Scientist: The target is the Inhibitor I9 domain of subtilisin-like protease SBT3.1 from Arabidopsis thaliana: VYIFYLGERKHDDPNLVTQSHLEILKSVLGSEEATNKSMVYSYHHGFSGFAAKLKPAEAEKLKKHPEVIILLENRK

The starting antibody Fv is: VH: EVQLVQSGAEVKKPGSSVKVSCKASGGIFRDYAISWVRQAPGQGLEWMGVIDLLKDYIDYAQKFQGRVTITADESTSTAYMELSSLRSEDTAVYYCARGNEESPRGSFAYWGQGTLVTVSS VL: NFMLTQPHSVSESPGKTVTISCTRSSGSIGSSPVQWYQQRPGSAPTTVIYRNDKRPSGVPDRFSGSIDSSSNSASLTISGLKTEDEADYYCQSYDASTGEHVFGGGTKLTVL

Predicted complex (target, then binder):
């Protein structure tokens, strides 16, 4: 499980924040089905970030994503 | 104030290489990705590649893979783009570009003045 | 990978409103923020919109941006059109599958 930090929230509505996380994850995984299976948690209180189950190659693509500030944590 | 100042125009022969510099001021140099974008006469913008010192990566557009090398010297706050095996089709204005504080690597908020590279026999 | 398609040219009279479209060929327009750049002849591009709908300091509020998921497109809207707005306009977004930044083909705005 990989945790990505995206900085400050870009929306006050937590549903819009979570939707933005799903769009970023989908841009790497390619399908809505894969995205839903991968998403573990969407952080939408205080800061923006998400946790996902990813292959190492997928995590590397997400680390490079312009919206991702850093890979905050890699926990099994 | 953020400024990106590029090296001057160059005239090159086919088969040679060119190295363009981009000196950045304003902000912390390593915090922002520096991209290179070119524009052939009368044509659109074409992204060539990026260096991101903070995230520790360099990427190139597939079209330029093997011919382009992007480097940076953090001590002088200068990025470089070298394009080898030049052809007449490489005649273009070459820009460096950087993000802003809100979007440090996803947008091109600041642009250099451009460097004309002319490739002619 | 995807392409961003823009109209080749648009024209409109001073004081009117123009909208320039930017259609993404595959994947969702919402998966990466869209930027818009203005380029006058002989000059470097400048940003007029970043992150879909945000204006940099110094850009007039008559410039606005939006995205539309149903048409899979972004739009740049310029109201109260002025002759100084005559320029080329490019949209840009990131392709996470290739790691490349993608530009639209550009739109020449003529103010008649």
């Amino acid at each position: 499980v990989y945790i990505f930090y995206l900085g400050e929230r870009k929306h006050d509505d937590p549903n819009l924040v979570t939707q933005s996380h799903l769009e970023i994850l989908k841009s790497v995984l390619g399908s809505e089905e894969a995205t839903n299976k991968s998403m573990v948690y969407s952080y939408h209180h205080g800061f923006s970030g998400f946790a996902a189950k990813l292959k190492p190659a997928e995590a590397e693509k997400l680390k490079k994503h312009p919206e991702v500030i850093i890979l905050l944590e890699n926990r099994k | 104030e953020v400024q990106l100042v590029q090296s001057g125009a160059e005239v090159k022969k086919p088969g040679s290489s060119v190295k363009v510099s981009c000196k950045a001021s304003g902000g912390i140099f390593r915090d922002y990705a520096i991209s290179w974008v070119r524009q052939a006469p009368g044509q659109g913008l074409e992204w060539m590649g990026v260096i991101d010192l903070l995230k520790d990566y360099i990427d190139y557009a597939q079209k330029f893979q093997g011919r382009v090398t992007i480097t940076a010297d953090e001590s002088t706050s200068t990025a470089y783009m070298e394009l080898s095996s030049l052809r007449s089709e490489d005649t273009a204005v070459y820009y460096c570009a950087r993000g802003n504080e809100e979007s440090p690597r996803g947008s091109f908020a600041y642009w250099g003045q451009g460097t004309l590279v002319t490739v002619s026999s | 990978n995807f392409m961003l398609t823009q109209p080749h040219s648009v024209s409109e009279s001073p004081g009117k409103t123009v909208t320039i479209s930017c259609t993404r060929s595959s994947g969702s327009i919402g998966s990466s923020p869209v930027q818009w750049y203005q380029q006058r002849p002989g000059s470097a591009p400048t940003t007029v919109i970043y992150r879909n709908d945000k204006r940099p300091s110094g850009v007039p509020d008559r410039f606005s941006g939006s995205i539309d998921s149903s048409s899979n497109s972004a739009s740049l809207t310029i109201s109260g059109l002025k002759t100084e707005d005559e320029a080329d306009y490019y949209c840009q977004s990131y392709d996470a599958s290739t790691g490349e930044h993608v530009f639209g083909g550009g739109t020449k705005l003529t103010v008649l």

Colleague: Every structure and binding effect discussed here is a computed prediction, not an experimental measurement.

Scientist: With each chain numbered sequentially, H: and L: marking heavy and light, and target residues unprefixed, what does L:G30I in CDR-L1 do?

Colleague: It comes out ahead in the prediction and becomes the incumbent. Glycine only grazes E23, whereas isoleucine rests against Q19 and E23 on a target helix. Covering the carbon stems of those polar side chains probably outweighs the losses elsewhere, including the hydrogen bond from L:S28 to E23.

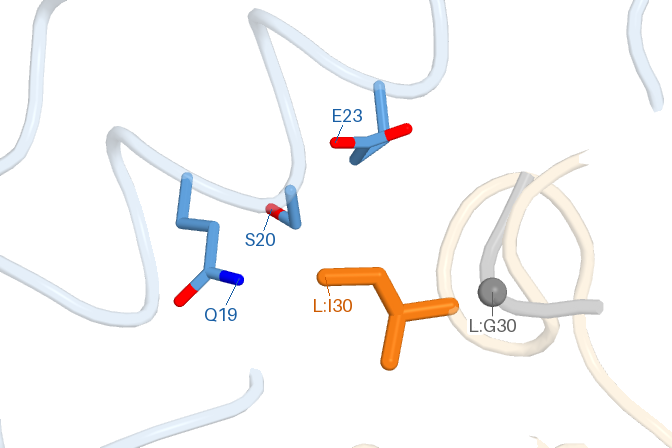
L:G30I beside Q19, S20 and E23, with the old side chain gray, the new one orange and target residues blue. Dashes in these pictures mark polar contacts in a single prediction; the text counts only contacts that most of the models share.

Scientist: What about L:S31K with L:S32Y, in the same loop?

Colleague: That variant falls far behind in the prediction. L:S31 lies against E23 and hydrogen-bonds to H65 through its backbone, while L:S32 just brushes H65. Two larger side chains may crowd this spot, but the variant cannot be placed reliably, so that is a guess.

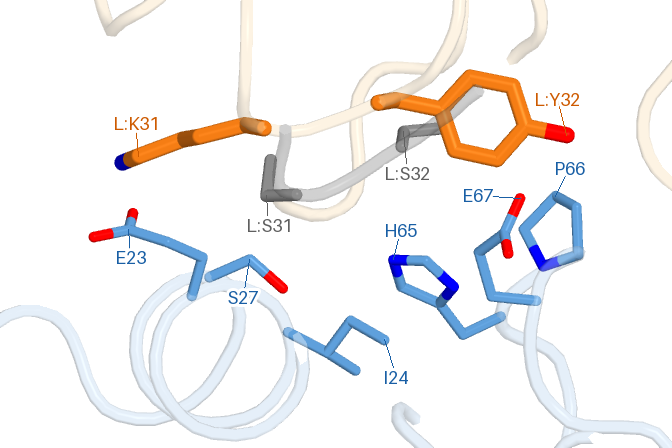
L:S31K and L:S32Y near E23, S27, H65 and P66.

Scientist: And H:Y57N in CDR-H2 together with L:S28G in CDR-L1?

Colleague: The modelled interaction gets weaker. Asparagine still meets K64, as the tyrosine does, and the glycine trades packing against E23 for a backbone hydrogen bond. L:I30 loses Q19, and L:S31 loses its bond to H65. The missing ring or a looser loop could be responsible.

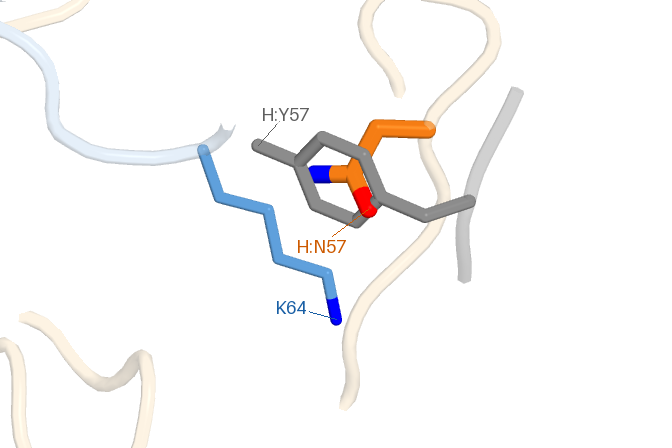
H:Y57N beside K64.

Scientist: How does L:Y94L in CDR-L3 fare?

Colleague: It comes out far behind in the prediction. The tyrosine lies against H65 and P66 in a target loop, and with leucine no dependable binding arrangement emerges. Flat aromatic rings pair well with histidine and proline, and a branched side chain may be a poor substitute.

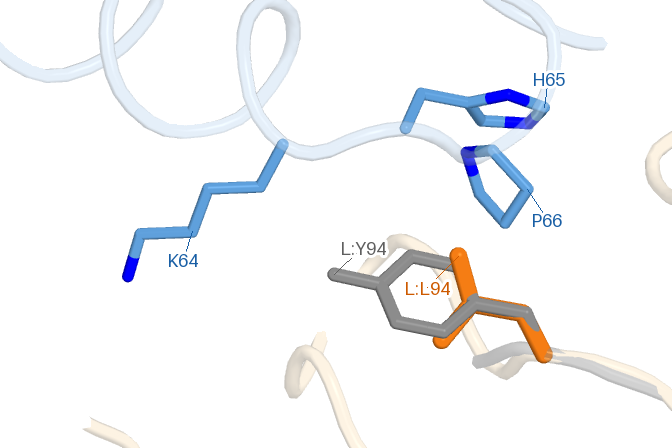
L:Y94L laid onto the earlier design's pose, with K64, H65 and P66.

Scientist: What happens with H:D59I in CDR-H2?

Colleague: Predicted binding weakens. Aspartate forms a salt bridge with K64, which isoleucine hardly reaches. L:Y94 gains a hydrogen bond to the K64 backbone, but that apparently does not make up for the lost charge pair.

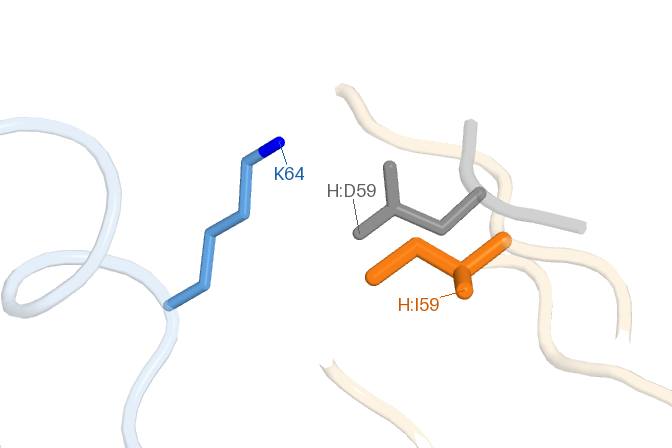
H:D59I next to K64.

Scientist: What does L:S32H do in CDR-L1?

Colleague: This variant lands behind the incumbent in the prediction. Where serine skims H65, histidine settles against P66. The heavy chain gains hydrogen bonds to the target backbone, but neighbouring L:S31 loses its bond to H65, so the ring may displace its own loop.

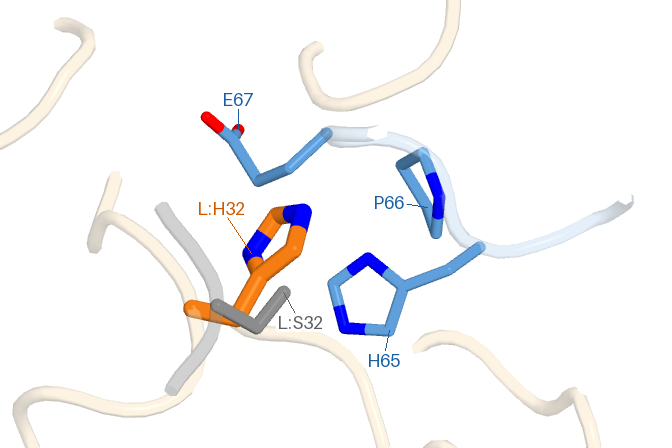
L:S32H with H65, P66 and E67.

Scientist: And its neighbour, with L:S31Q?

Colleague: The modelled interaction gets stronger, and the edit joins L:G30I in the incumbent. Glutamine keeps serine's packing against E23 and the backbone bond to H65, while adding a hydrogen bond to E23 and contact with S27. A longer, neutral, polar side chain seems suited to reaching along this helix.

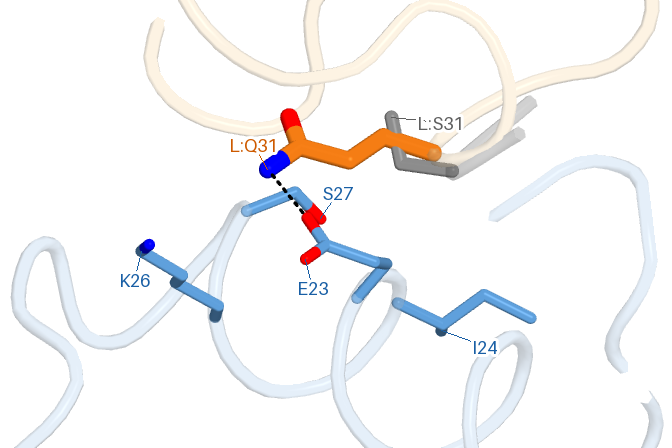
L:S31Q alongside E23, I24, K26 and S27.

Scientist: What comes of H:G106K in CDR-H3 plus L:N52Q in CDR-L2?

Colleague: The prediction puts the pair far behind. In the incumbent, the glycine only grazes P66 and the asparagine has no consistent partner. The variant has no trustworthy placement, so contacts cannot explain the drop or assign it to either edit.

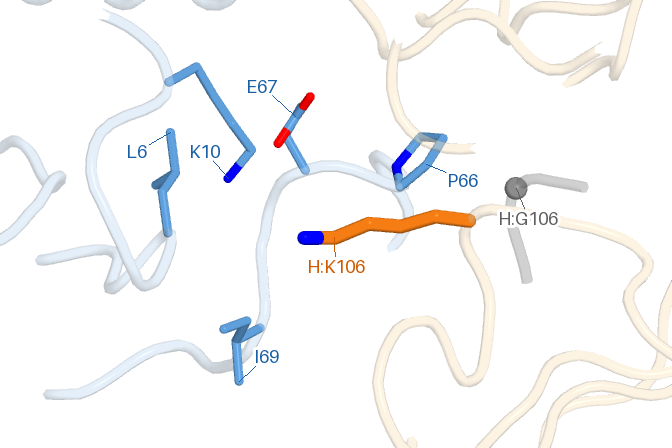
H:G106K near K10, P66, E67 and I69.

Scientist: How about L:R51H in CDR-L2?

Colleague: The modelled interaction gets much weaker. Arginine forms a salt bridge with E67, though it also sits near the positive K10. Histidine contacts both and hydrogen-bonds to E67, but the salt bridge goes, as do the bonds from L:Q31 and L:S32 to H65. With the surrounding residues as they are, easing the repulsion apparently does not cover those losses.

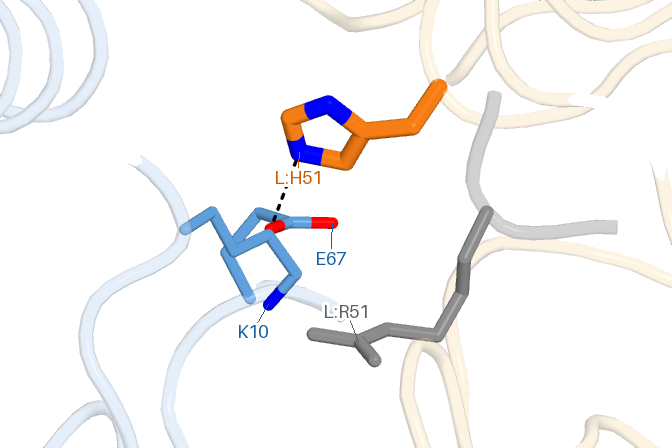
L:R51H with K10 and E67.

Scientist: What about L:P33Y in CDR-L1 with L:H101W in CDR-L3?

Colleague: Together they come out behind in the prediction. Proline rests against P66 and E67; tyrosine instead meets K10 and E67, and its backbone hydrogen-bonds to E67. Tryptophan reaches P66, where the histidine has no lasting contact. However, L:R51 loses its salt bridge with E67, which may contribute, though neither edit is isolated.

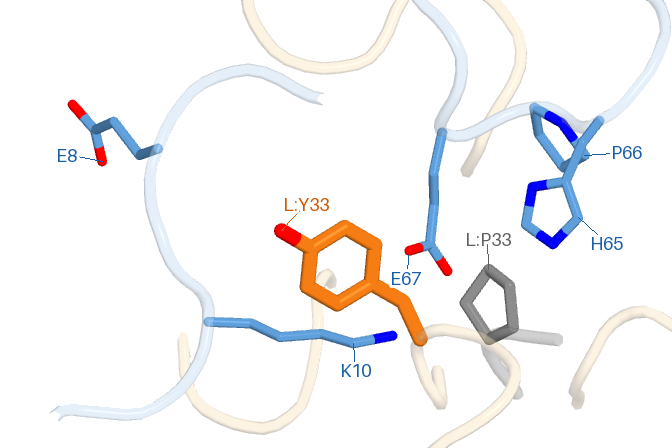
L:P33Y among E8, K10, P66 and E67.

Scientist: What does L:Q31Y do in CDR-L1?

Colleague: It drops far behind in the prediction. Tyrosine still lies against E23, but gives up glutamine's hydrogen bond to it, the S27 contact and the backbone bond to H65. L:S32 also loses its bond to H65. The rigid ring probably fits poorly where a flexible amide can adapt.

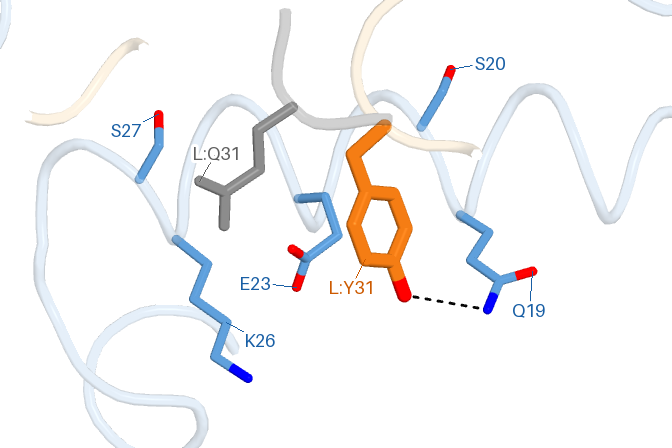
L:Q31Y beside Q19, S20, E23 and S27.

Scientist: And H:Y57Q in CDR-H2?

Colleague: Modelled binding becomes much weaker. Both side chains lie against K64, so that contact alone does not explain it, though L:Q31 and L:S32 lose their hydrogen bonds to H65. Since the variant with asparagine here also trails, a broad ring may support the lysine's carbon chain better than an amide does.

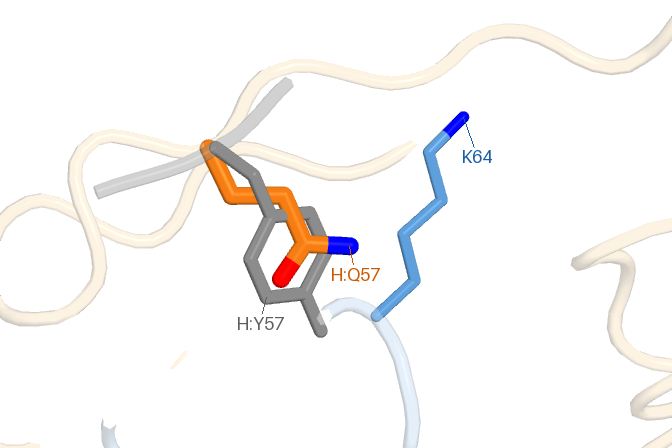
H:Y57Q beside K64, with the old binder laid onto the new pose.

Scientist: How does H:K55E in CDR-H2 fare with L:Y94Q in CDR-L3?

Colleague: That variant comes out far behind in the prediction, with no reliable pose. The incumbent's lysine hydrogen-bonds to the backbone of K63 and V68, and its tyrosine covers H65 and P66. Glutamate cannot donate hydrogen bonds to backbone carbonyls, and glutamine lacks the ring, so either edit could be costly.

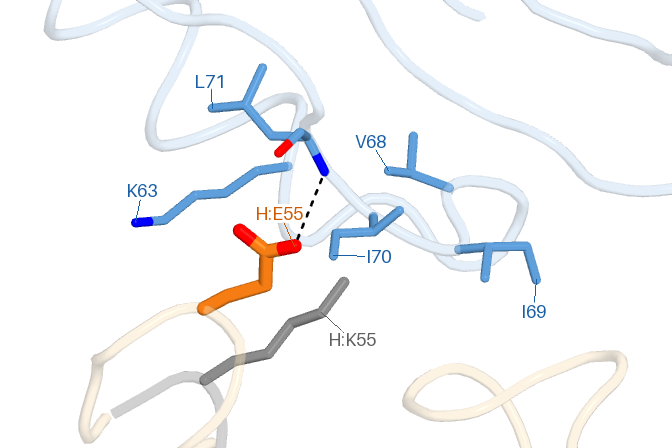
H:K55E near K63, V68 and I69.

Scientist: What happens with L:P33A in CDR-L1 and L:R51H in CDR-L2 together?

Colleague: The pair comes out ahead in the prediction, and both edits enter the incumbent. Alanine gives up proline's packing against P66 and E67 but makes a backbone hydrogen bond to E67, plausibly through the NH that proline lacks. Histidine rests against K10, with neither arginine's like-charge pairing nor its salt bridge. L:I30 gains H11 and S20, while L:Q31 and L:A96 ease away from S27.

Because L:R51H alone falls far behind, L:P33A makes the difference when histidine is present, perhaps by holding E67 another way. Its effect by itself is unknown.

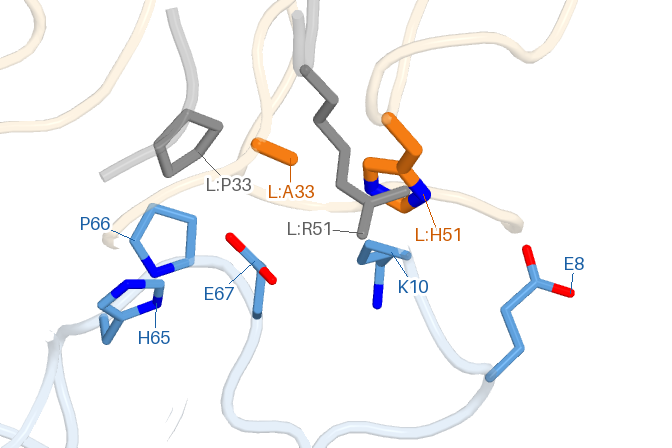
L:R51H and L:P33A with E8, K10, P66 and E67.

Scientist: What about H:D59W in CDR-H2?

Colleague: The modelled interaction gets weaker. The salt bridge with K64 disappears, tryptophan finds no stable partner, and L:S97 loses its backbone bond to K61. As with isoleucine, hydrophobic bulk seems unable to replace the negative charge.

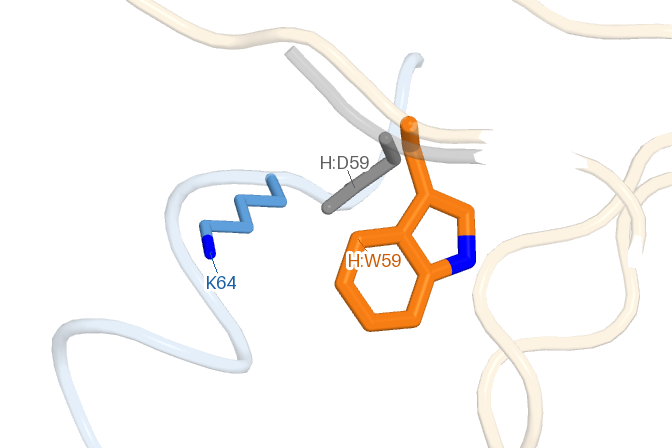
H:D59W next to K64.

Scientist: And H:K55Q in CDR-H2 with L:A96H in CDR-L3?

Colleague: The prediction places that variant behind. Where alanine makes only glancing contacts, histidine nestles against S27, L62 and H65 and hydrogen-bonds to S27 and the K61 backbone. But glutamine merely brushes K63 and I69, losing lysine's bonds to the K63 and V68 backbone. L:Q31 also loses I24, and L:S97 its bond to K61. The losses seem to outweigh the gains, though the edits cannot be judged separately.

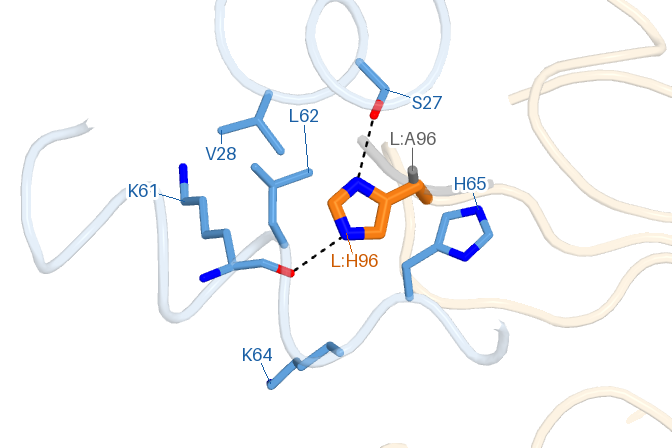
L:A96H among S27, K61, L62 and H65.

Scientist: Which design is best overall?

Colleague: The incumbent carrying L:G30I, L:S31Q, L:P33A and L:R51H. It is far ahead of the start in the prediction, with moderate confidence in its modelled interface. Its sequence is: VH: EVQLVQSGAEVKKPGSSVKVSCKASGGIFRDYAISWVRQAPGQGLEWMGVIDLLKDYIDYAQKFQGRVTITADESTSTAYMELSSLRSEDTAVYYCARGNEESPRGSFAYWGQGTLVTVSS VL: NFMLTQPHSVSESPGKTVTISCTRSSGSIIQSAVQWYQQRPGSAPTTVIYHNDKRPSGVPDRFSGSIDSSSNSASLTISGLKTEDEADYYCQSYDASTGEHVFGGGTKLTVL

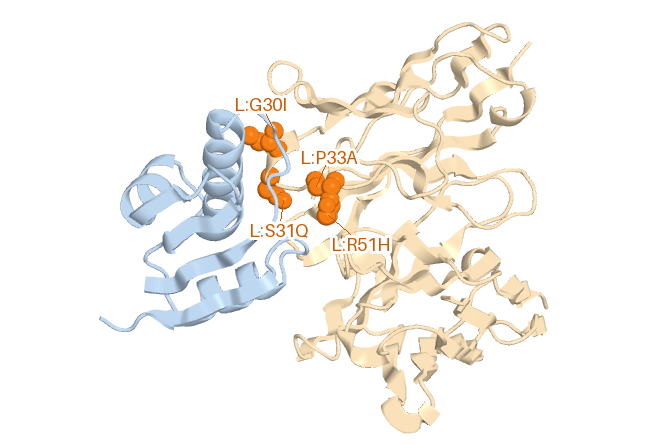
The whole final complex, with the target pale blue, the binder pale orange and side chains that differ from the start as orange spheres.

Scientist: So what does this target want from a binder?

Colleague: Along the helix around E23, the predictions favor hydrophobic L:I30, covering Q19, S20, E23 and nearby H11, beside flexible, polar L:Q31, which meets E23 and I24 and bonds to H65 through its backbone. Near E67 and K10, they favor small L:A33, with its free backbone NH, combined with L:H51.

They also favor keeping several starting residues: aromatic L:Y94 against H65 and P66, and aromatic H:Y57 with acidic H:D59 around K64. H:K55 appears useful as a donor to the K63 and V68 backbone, although that rests on paired edits.

They disfavor rings at L:31 and L:32, an amide at H:57, hydrophobic replacements at H:59, losing the ring at L:94, and histidine at L:51 while L:P33 remains. Added bulk often makes new contacts yet comes out behind in the prediction, so each gain has to be weighed against the hydrogen bonds and charge pairs it displaces.